The binder, a nanobody, covers a mostly helical surface on a DUF892 family protein from a Chloroflexota bacterium. That surface combines a hydrophobic patch, an adjoining loop, and both acidic and basic side chains.

Target sequence: MGTKTDASKLIRDLGRVLPLLARDAMAAAMAAGTLPGPEGVAMAPQLRAVAAEETRDVESVAARIASLGGSPSLGLEALEAPRTRRASLKWLAKMQRESIDALVEAIPADADDAEGEATEHLLEHLISRKRDTVEILERAGR

Starting nanobody: QVQLQESGGGLVQPGGSLRLSCAASGTSSLSDLVGWYRQAPGKERELVASIFSDGRTTYAESVEGRFTISRDNVKNTLYLQMNSLKPEDTAMYYCRDFDTKSWGQGTQVTVSS

The two are predicted to dock like this:
């Protein structure tokens, strides 16, 4: 059990998470614009809301990196939306799950001070919301 | 207040196996997210594996394929099956309940000839 937050480690871990959050937000926005059929069109408002929420997540994690003394940076790999509703929903759910894994790994083990506590609370909030999003996507993709 | 007690550590040869247990006591059950961490001498405590109450798991890259995390929500017990153990796995292993932020006392795993 540690006694003090290692800012360098937190900056590295959050830096790995940040592009995944941005990817998730942009993929949701793309899906909102491209899901085919009446069921896909009906999901657009929900996917748009997810994209907006996850864009704010990018802001929050970037702000956390900055407050720790780091410089947030962001690069996205190319995204290709699948052609069918089911494939798109599976694609989105998979990305959300990958991000949940990275978020759990980034939770500081030594969260004894205010910086560690603030980072842990942020990450747990994101995990909780992304798990809700996965449930929605998986139910819709049945 | 959740109290966590690890057990199952010990000395084992490379290639061997161990099964760690973590029992929750008191008036509470294990939370939604629980996991195992480890700390080798001179190193930071690192996540080994985690598991949600619905059975979904996460593994560190260094242990994937060799370790299996599981939980028994009726017995309020968390497990770590460790196979194909390597000297690099030598560490104190800790159980963590993420919601209560509780840690166990640790159980030592030593992989040596």
């Amino acid at each position: 059990m540690g006694t003090k937050t290692d800012a360098s480690k937190l900056i590295r871990d959050l830096g790995r998470v940040l592009p995944l959050l941005a990817r998730d937000a942009m993929a949701a926005a793309m899906a909102a614009g491209t899901l085919p059929g009446p069921e896909g069109v009906a999901m657009a408002p929900q996917l748009r809301a997810v994209a907006a929420e996850e864009t704010r997540d990018v802001e929050s994690v970037a702000a956390r990196i900055a407050s720790l003394g780091g410089s947030p940076s962001l690069g996205l790999e190319a995204l290709e939306a699948p052609r069918t509703r089911r494939a798109s929903l599976k694609w989105l759910a998979k990305m959300q799950r990958e991000s949940i894994d990275a978020l759990v790994e980034a939770i500081p083990a030594d969260a004894d001070d205010a910086e560690g506590e603030a980072t842990e609370h942020l990450l747990e909030h994101l995990i909780s919301r992304k798990r809700d999003t996965v449930e929605i996507l998986e139910r819709a993709g049945r | 207040q959740v109290q966590l007690q690890e057990s199952g550590g010990g000395l084992v040869q490379p290639g061997g196996s161990l099964r760690l247990s973590c029992a929750a006591s008191g008036t509470s059950s294990l939370s939604d997210l629980v996991g195992w961490y480890r700390q080798a001498p001179g190193k930071e405590r690192e996540l080994v594996a985690s598991i949600f109450s619905d059975g979904r798991t996460t593994y560190a890259e260094s242990v994937e394929g060799r370790f299996t995390i599981s939980r028994d929500n009726v017995k309020n017990t968390l497990y770590l099956q460790m196979n194909s153990l390597k000297p690099e796995d030598t560490a104190m292993y800790y159980c963590r309940d993420f919601d209560t932020k509780s840690w166990g006392q640790g159980t030592q795993v030593t992989v040596s000839s």

Residues are numbered sequentially along each chain, not by an antibody scheme. All structures and binding effects here are computed estimates that only experiments could confirm. Each round alters the parent, meaning the best design so far.

## Round 1: R56D

R56, in the binder's CDR2, forms a salt bridge with target E138 but also lies against the similarly charged target R97. What happens to predicted binding if we go with R56D?

It improves. Aspartate forms salt bridges with target R97 and R131, although binder D32 loses its own bridge to R131. Turning repulsion into attraction probably outweighs the lost pairings. R56D is carried forward.

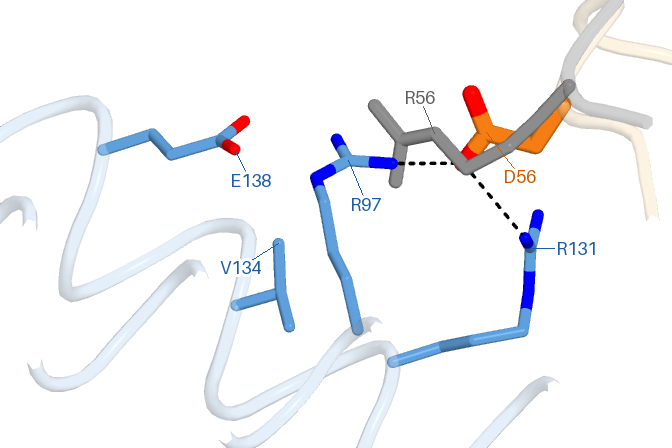
R56D near target R97, R131 and E138, with the old side chain in gray, the new one in orange and target residues in blue. Throughout, dashed lines are the polar contacts of just the one model drawn; the text goes by what most predictions agree on, which may be fewer bonds.

## Round 2: S50Y

Binder S50, in CDR2, only grazes target V104. Does S50Y strengthen or weaken the modelled complex?

It weakens it greatly, and no reliable binding arrangement emerges. There are no new contacts to interpret, but an aromatic ring may need more room than this site offers. Serine stays.

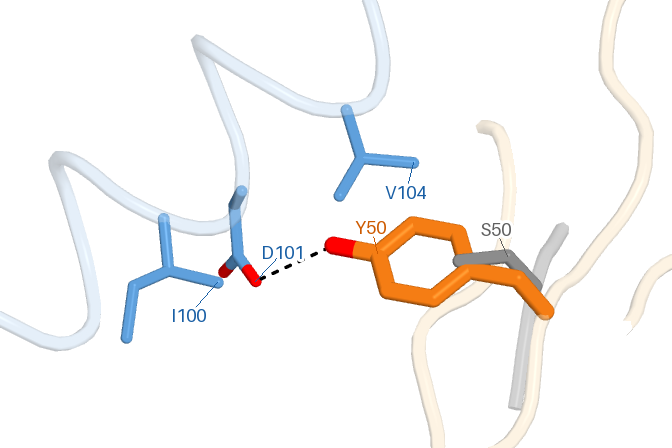
S50Y with target I100, D101 and V104.

## Round 3: T58Y

Binder T58, also in CDR2, rests against target D101 and hydrogen-bonds to it. Is predicted binding enhanced by the T58Y variant?

No, it is diminished. Tyrosine reaches target R97, I100 and D101, but the hydrogen bond is gone. Touching more of the target evidently need not help, and the ring may fit less well than compact threonine. The parent is retained.

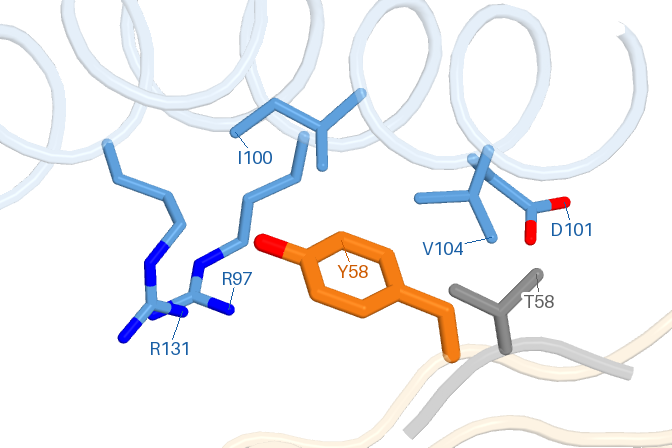
T58Y among target R97, I100, D101, V104 and R131.

## Round 4: F52Y/K101Q

In the binder, CDR2's F52 lies against target I100, I127 and R131, while CDR3's K101 forms salt bridges with target E117 and E120. How is binding expected to change with F52Y/K101Q?

It gets much weaker, and the nanobody cannot be placed with confidence. Glutamine removes a charge facing acidic residues, and tyrosine adds a hydroxyl to a largely nonpolar contact. Either could be responsible, and neither is kept.

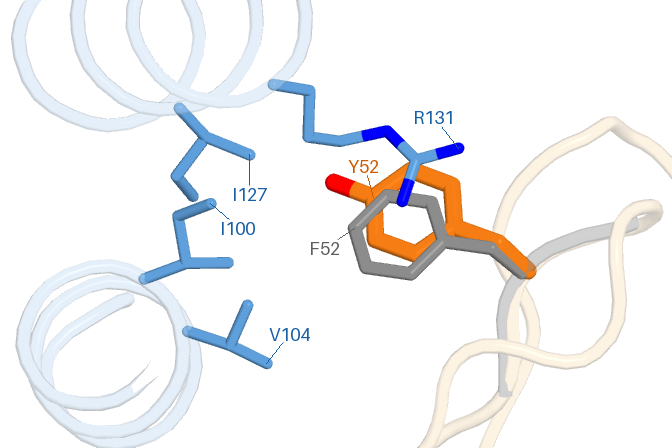
F52Y laid onto the parent's pose, with target I100, V104, I127 and R131.

## Round 5: S28T/T58V

Binder S28, in CDR1, has no lasting contact with the target, and binder T58 still hydrogen-bonds to target D101. Is the predicted complex stronger or weaker with S28T/T58V?

Neither; it is about the same. T28 makes no consistent contact, while V58 sits against target D101 and V104. Valine has threonine's shape without the hydroxyl, so the hydrogen bond appears dispensable. The parent stays.

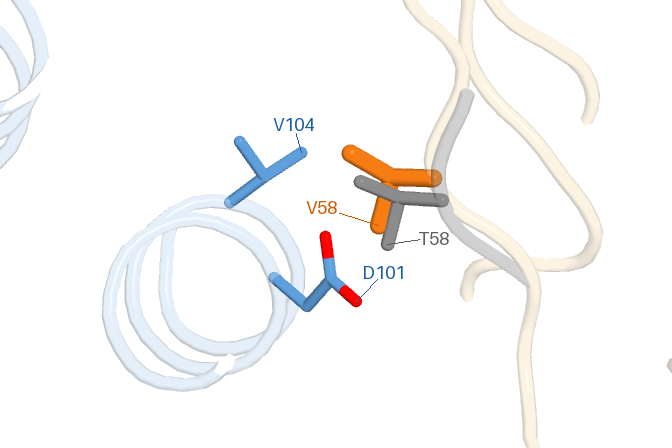
T58V beside target D101 and V104.

## Round 6: L33F/K101R

Binder L33, in CDR1, touches target V104, and binder K101 pairs with target E117 and E120. Does the L33F/K101R variant enhance computed binding?

Yes, it does. F33 spans target V104 and I107. R101 lies along target E117 and E120, keeps the salt bridge to E120, and hydrogen-bonds to the backbone of target A111. Elsewhere, binder T58 gains contact with target V104, and binder R96 loses a hydrogen bond to the backbone of target P108.

Fuller hydrophobic coverage and arginine's broader hydrogen-bonding group are both plausible reasons, but their effects cannot be separated. Both substitutions are carried forward.

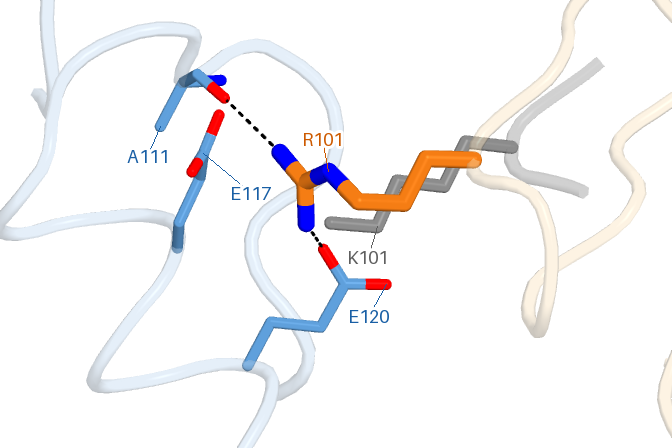
K101R with target A111, E117 and E120.

## Round 7: T58V/F98Y

Binder T58 now touches target V104 as well as bonding to D101, and binder F98, in CDR3, rests on target I107. What does T58V/F98Y do to predicted binding?

It improves it. V58 keeps contact with target D101 and V104, and Y98 stays on I107, so the contacts offer no clear explanation. Round 5 hints that tyrosine contributes, but T58V there had a different parent and partner substitution, leaving the credit uncertain. Both join the parent.

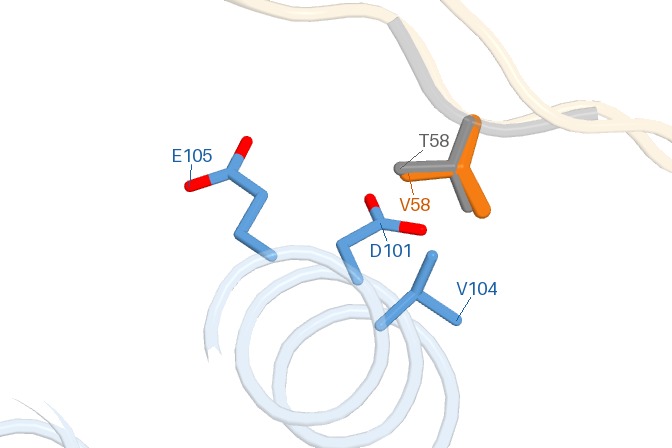
T58V with target D101, V104 and E105.

## Round 8: S50R/D56E

Binder S50 lightly brushes target V104, and binder D56 bridges target R97 and R131. Should we expect S50R/D56E to strengthen or weaken the complex?

The prediction is a severe weakening, with no dependable placement of the nanobody. Arginine may crowd position 50, as tyrosine may have done, while the longer glutamate could misalign the salt bridges. The pair does not show whether D56E alone is tolerated. Both are dropped.

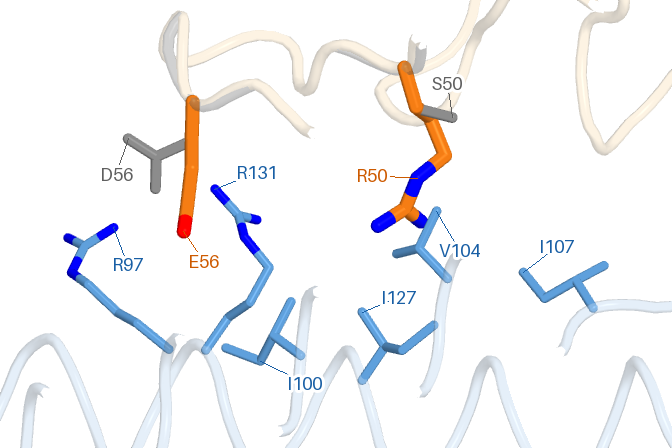
S50R/D56E laid onto the parent's pose, with target R97, I100, V104, I107, I127 and R131.

## Round 9: S50I

Binder S50 still makes only glancing contact with target V104. Is modelled binding enhanced by S50I?

No, it is sharply diminished, and the complex has no trustworthy arrangement. Isoleucine would seem a natural partner for valine, yet aromatic, charged and aliphatic replacements here have all appeared in much poorer variants. Their shared bulk suggests a shortage of space. Serine remains.

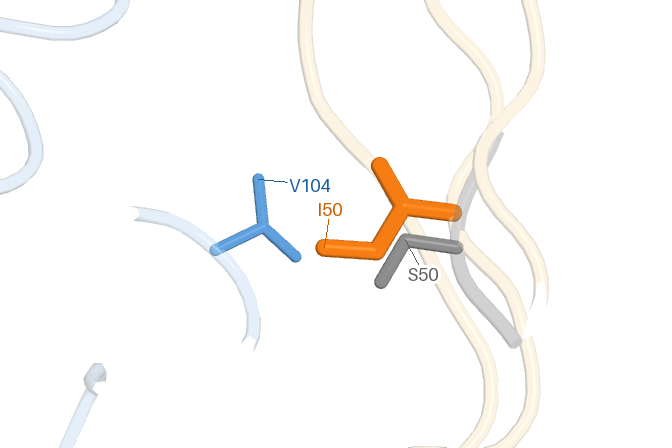
S50I beside target V104.

## Round 10: V58M

Binder V58 sits against target D101 and V104. What happens to computed binding if we choose V58M?

It gets far weaker. Methionine touches target D101 and E105 but no longer V104. The long, flexible chain seems to trade a close hydrophobic contact for a less suitable acidic neighbour. Valine is retained.

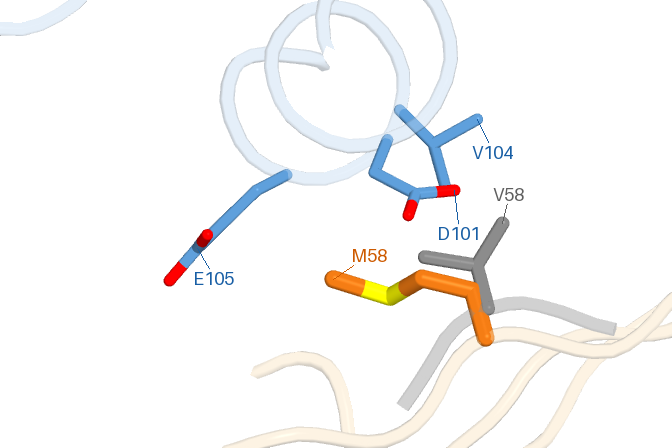
V58M with target D101, V104 and E105.

## Round 11: F33V

Binder F33 covers target V104 and I107. Does F33V strengthen or weaken the predicted complex?

It weakens it drastically, leaving the nanobody's position uncertain. Valine is hydrophobic but shorter than either phenylalanine or the original leucine, so it probably cannot fill the space over this patch. Phenylalanine stays.

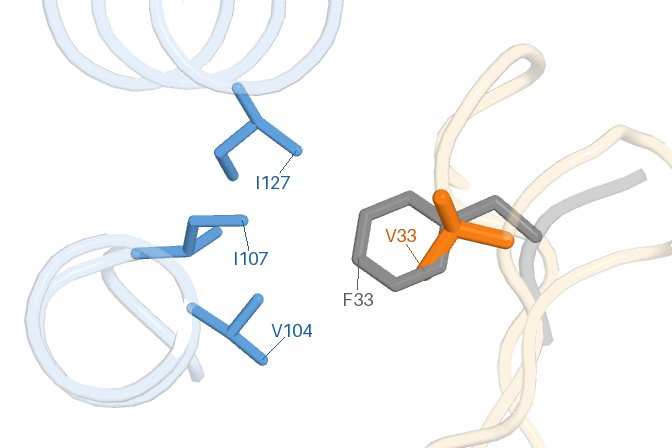
F33V with target V104, I107 and I127.

## Round 12: D99K

Binder D99, in CDR3, lies close to target E124, another negative charge. Is the D99K variant expected to enhance binding?

Yes, predicted binding is enhanced. Lysine makes no steady contact of its own, while binder R96 regains its hydrogen bond to the backbone of target P108. The likely benefit is relief of repulsion near an acidic surface, which requires no new salt bridge. D99K is carried forward.

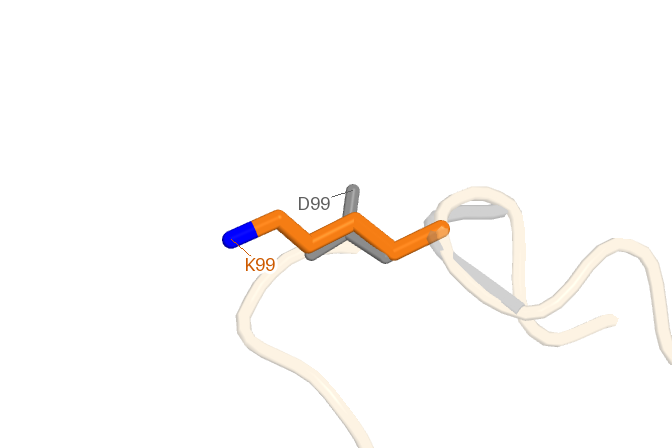
D99K, with no target residue close enough to be drawn.

## Round 13: D56N

Binder D56 forms salt bridges with target R97 and R131. How does modelled binding respond to D56N?

It becomes much weaker. Asparagine only skims those arginines. Binder R96 also loses its bond to target P108, and a new salt bridge between binder R45 and target D110 does not compensate. Because asparagine is nearly aspartate's size, the negative charge appears to be what matters. Aspartate is kept.

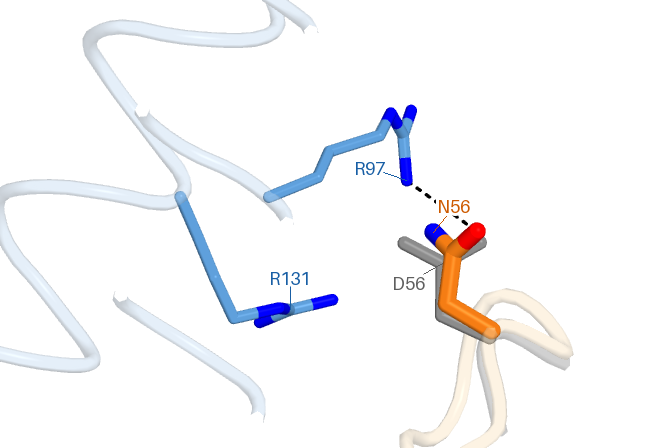
D56N with target R97 and R131.

## Round 14: L30I

Binder L30, in CDR1, has no persistent contact with the target. Does L30I strengthen or weaken the computed complex?

It does neither to any clear degree. Isoleucine also makes no steady contact, so this conservative swap probably leaves the interface undisturbed. The parent stands.

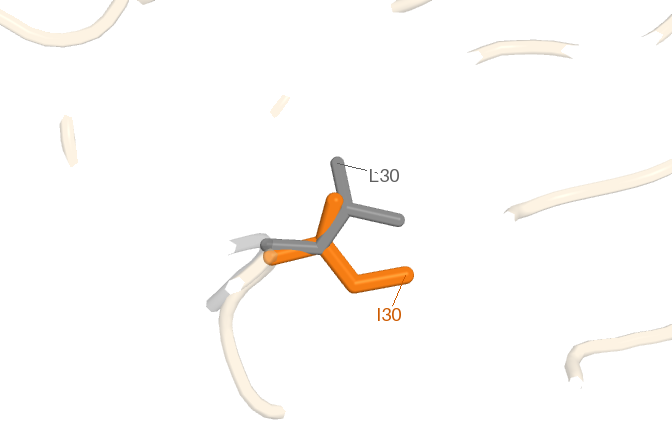
L30I, with no target residue near enough to be shown.

## Round 15: V58N

Binder V58 contacts target D101 and V104. Is predicted binding enhanced by the V58N variant?

No, it is greatly diminished. Asparagine touches target V104 but loses D101, and binder R45 gains a salt bridge to target D110. Polarity alone is an unlikely cause, since threonine is tolerated here. Threonine and valine both branch at the beta carbon, unlike tyrosine, methionine and asparagine, which suggests that shape is decisive. Valine stays.

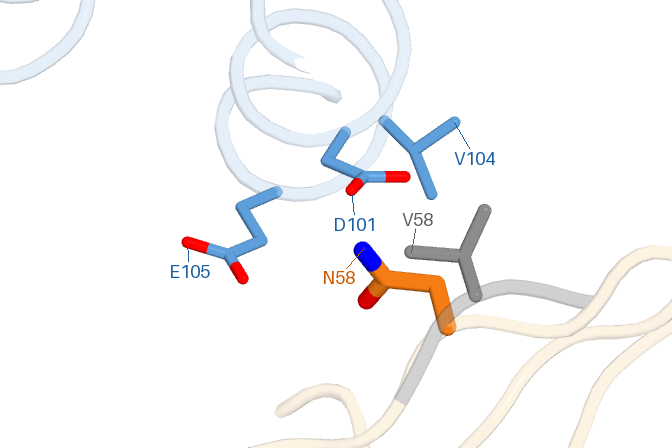
V58N with target D101, V104 and E105.

## What this target wants

The best design comes from round 12 and carries L33F/R56D/T58V/F98Y/D99K/K101R. It has a confidently modelled interface and is predicted to bind far better than the starting nanobody.

Final nanobody: QVQLQESGGGLVQPGGSLRLSCAASGTSSLSDFVGWYRQAPGKERELVASIFSDGDTVYAESVEGRFTISRDNVKNTLYLQMNSLKPEDTAMYYCRDYKTRSWGQGTQVTVSS

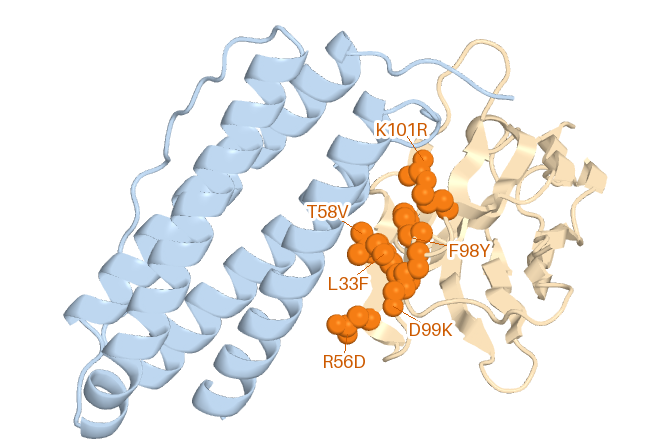
The final complex, with the target in pale blue, the binder in pale orange and side chains that differ from the start as orange spheres.

The predictions favor covering target V104 and I107 with a large hydrophobic residue at binder position 33, an aromatic at 98, and a compact, beta-branched residue at 58. Binder F52 adds contact with target I127 and R131. Framework residues, never varied here, extend the interface: binder L47 meets target V104, and binder Y37, R45 and W103 meet target A109.

They also favor matching charge locally. Target R97 and R131 call for a negative charge at binder position 56, with binder D54 also pairing with R131. The acidic region around target E117, E120 and E124 suits a positive CDR3, with arginines at 96 and 101 and lysine at 99.

The changes to avoid, according to these predictions, are enlarging binder S50, shrinking 33 to valine, neutralizing 56, giving up the short branched shape at 58, and placing like charges opposite the target at 56 or 99.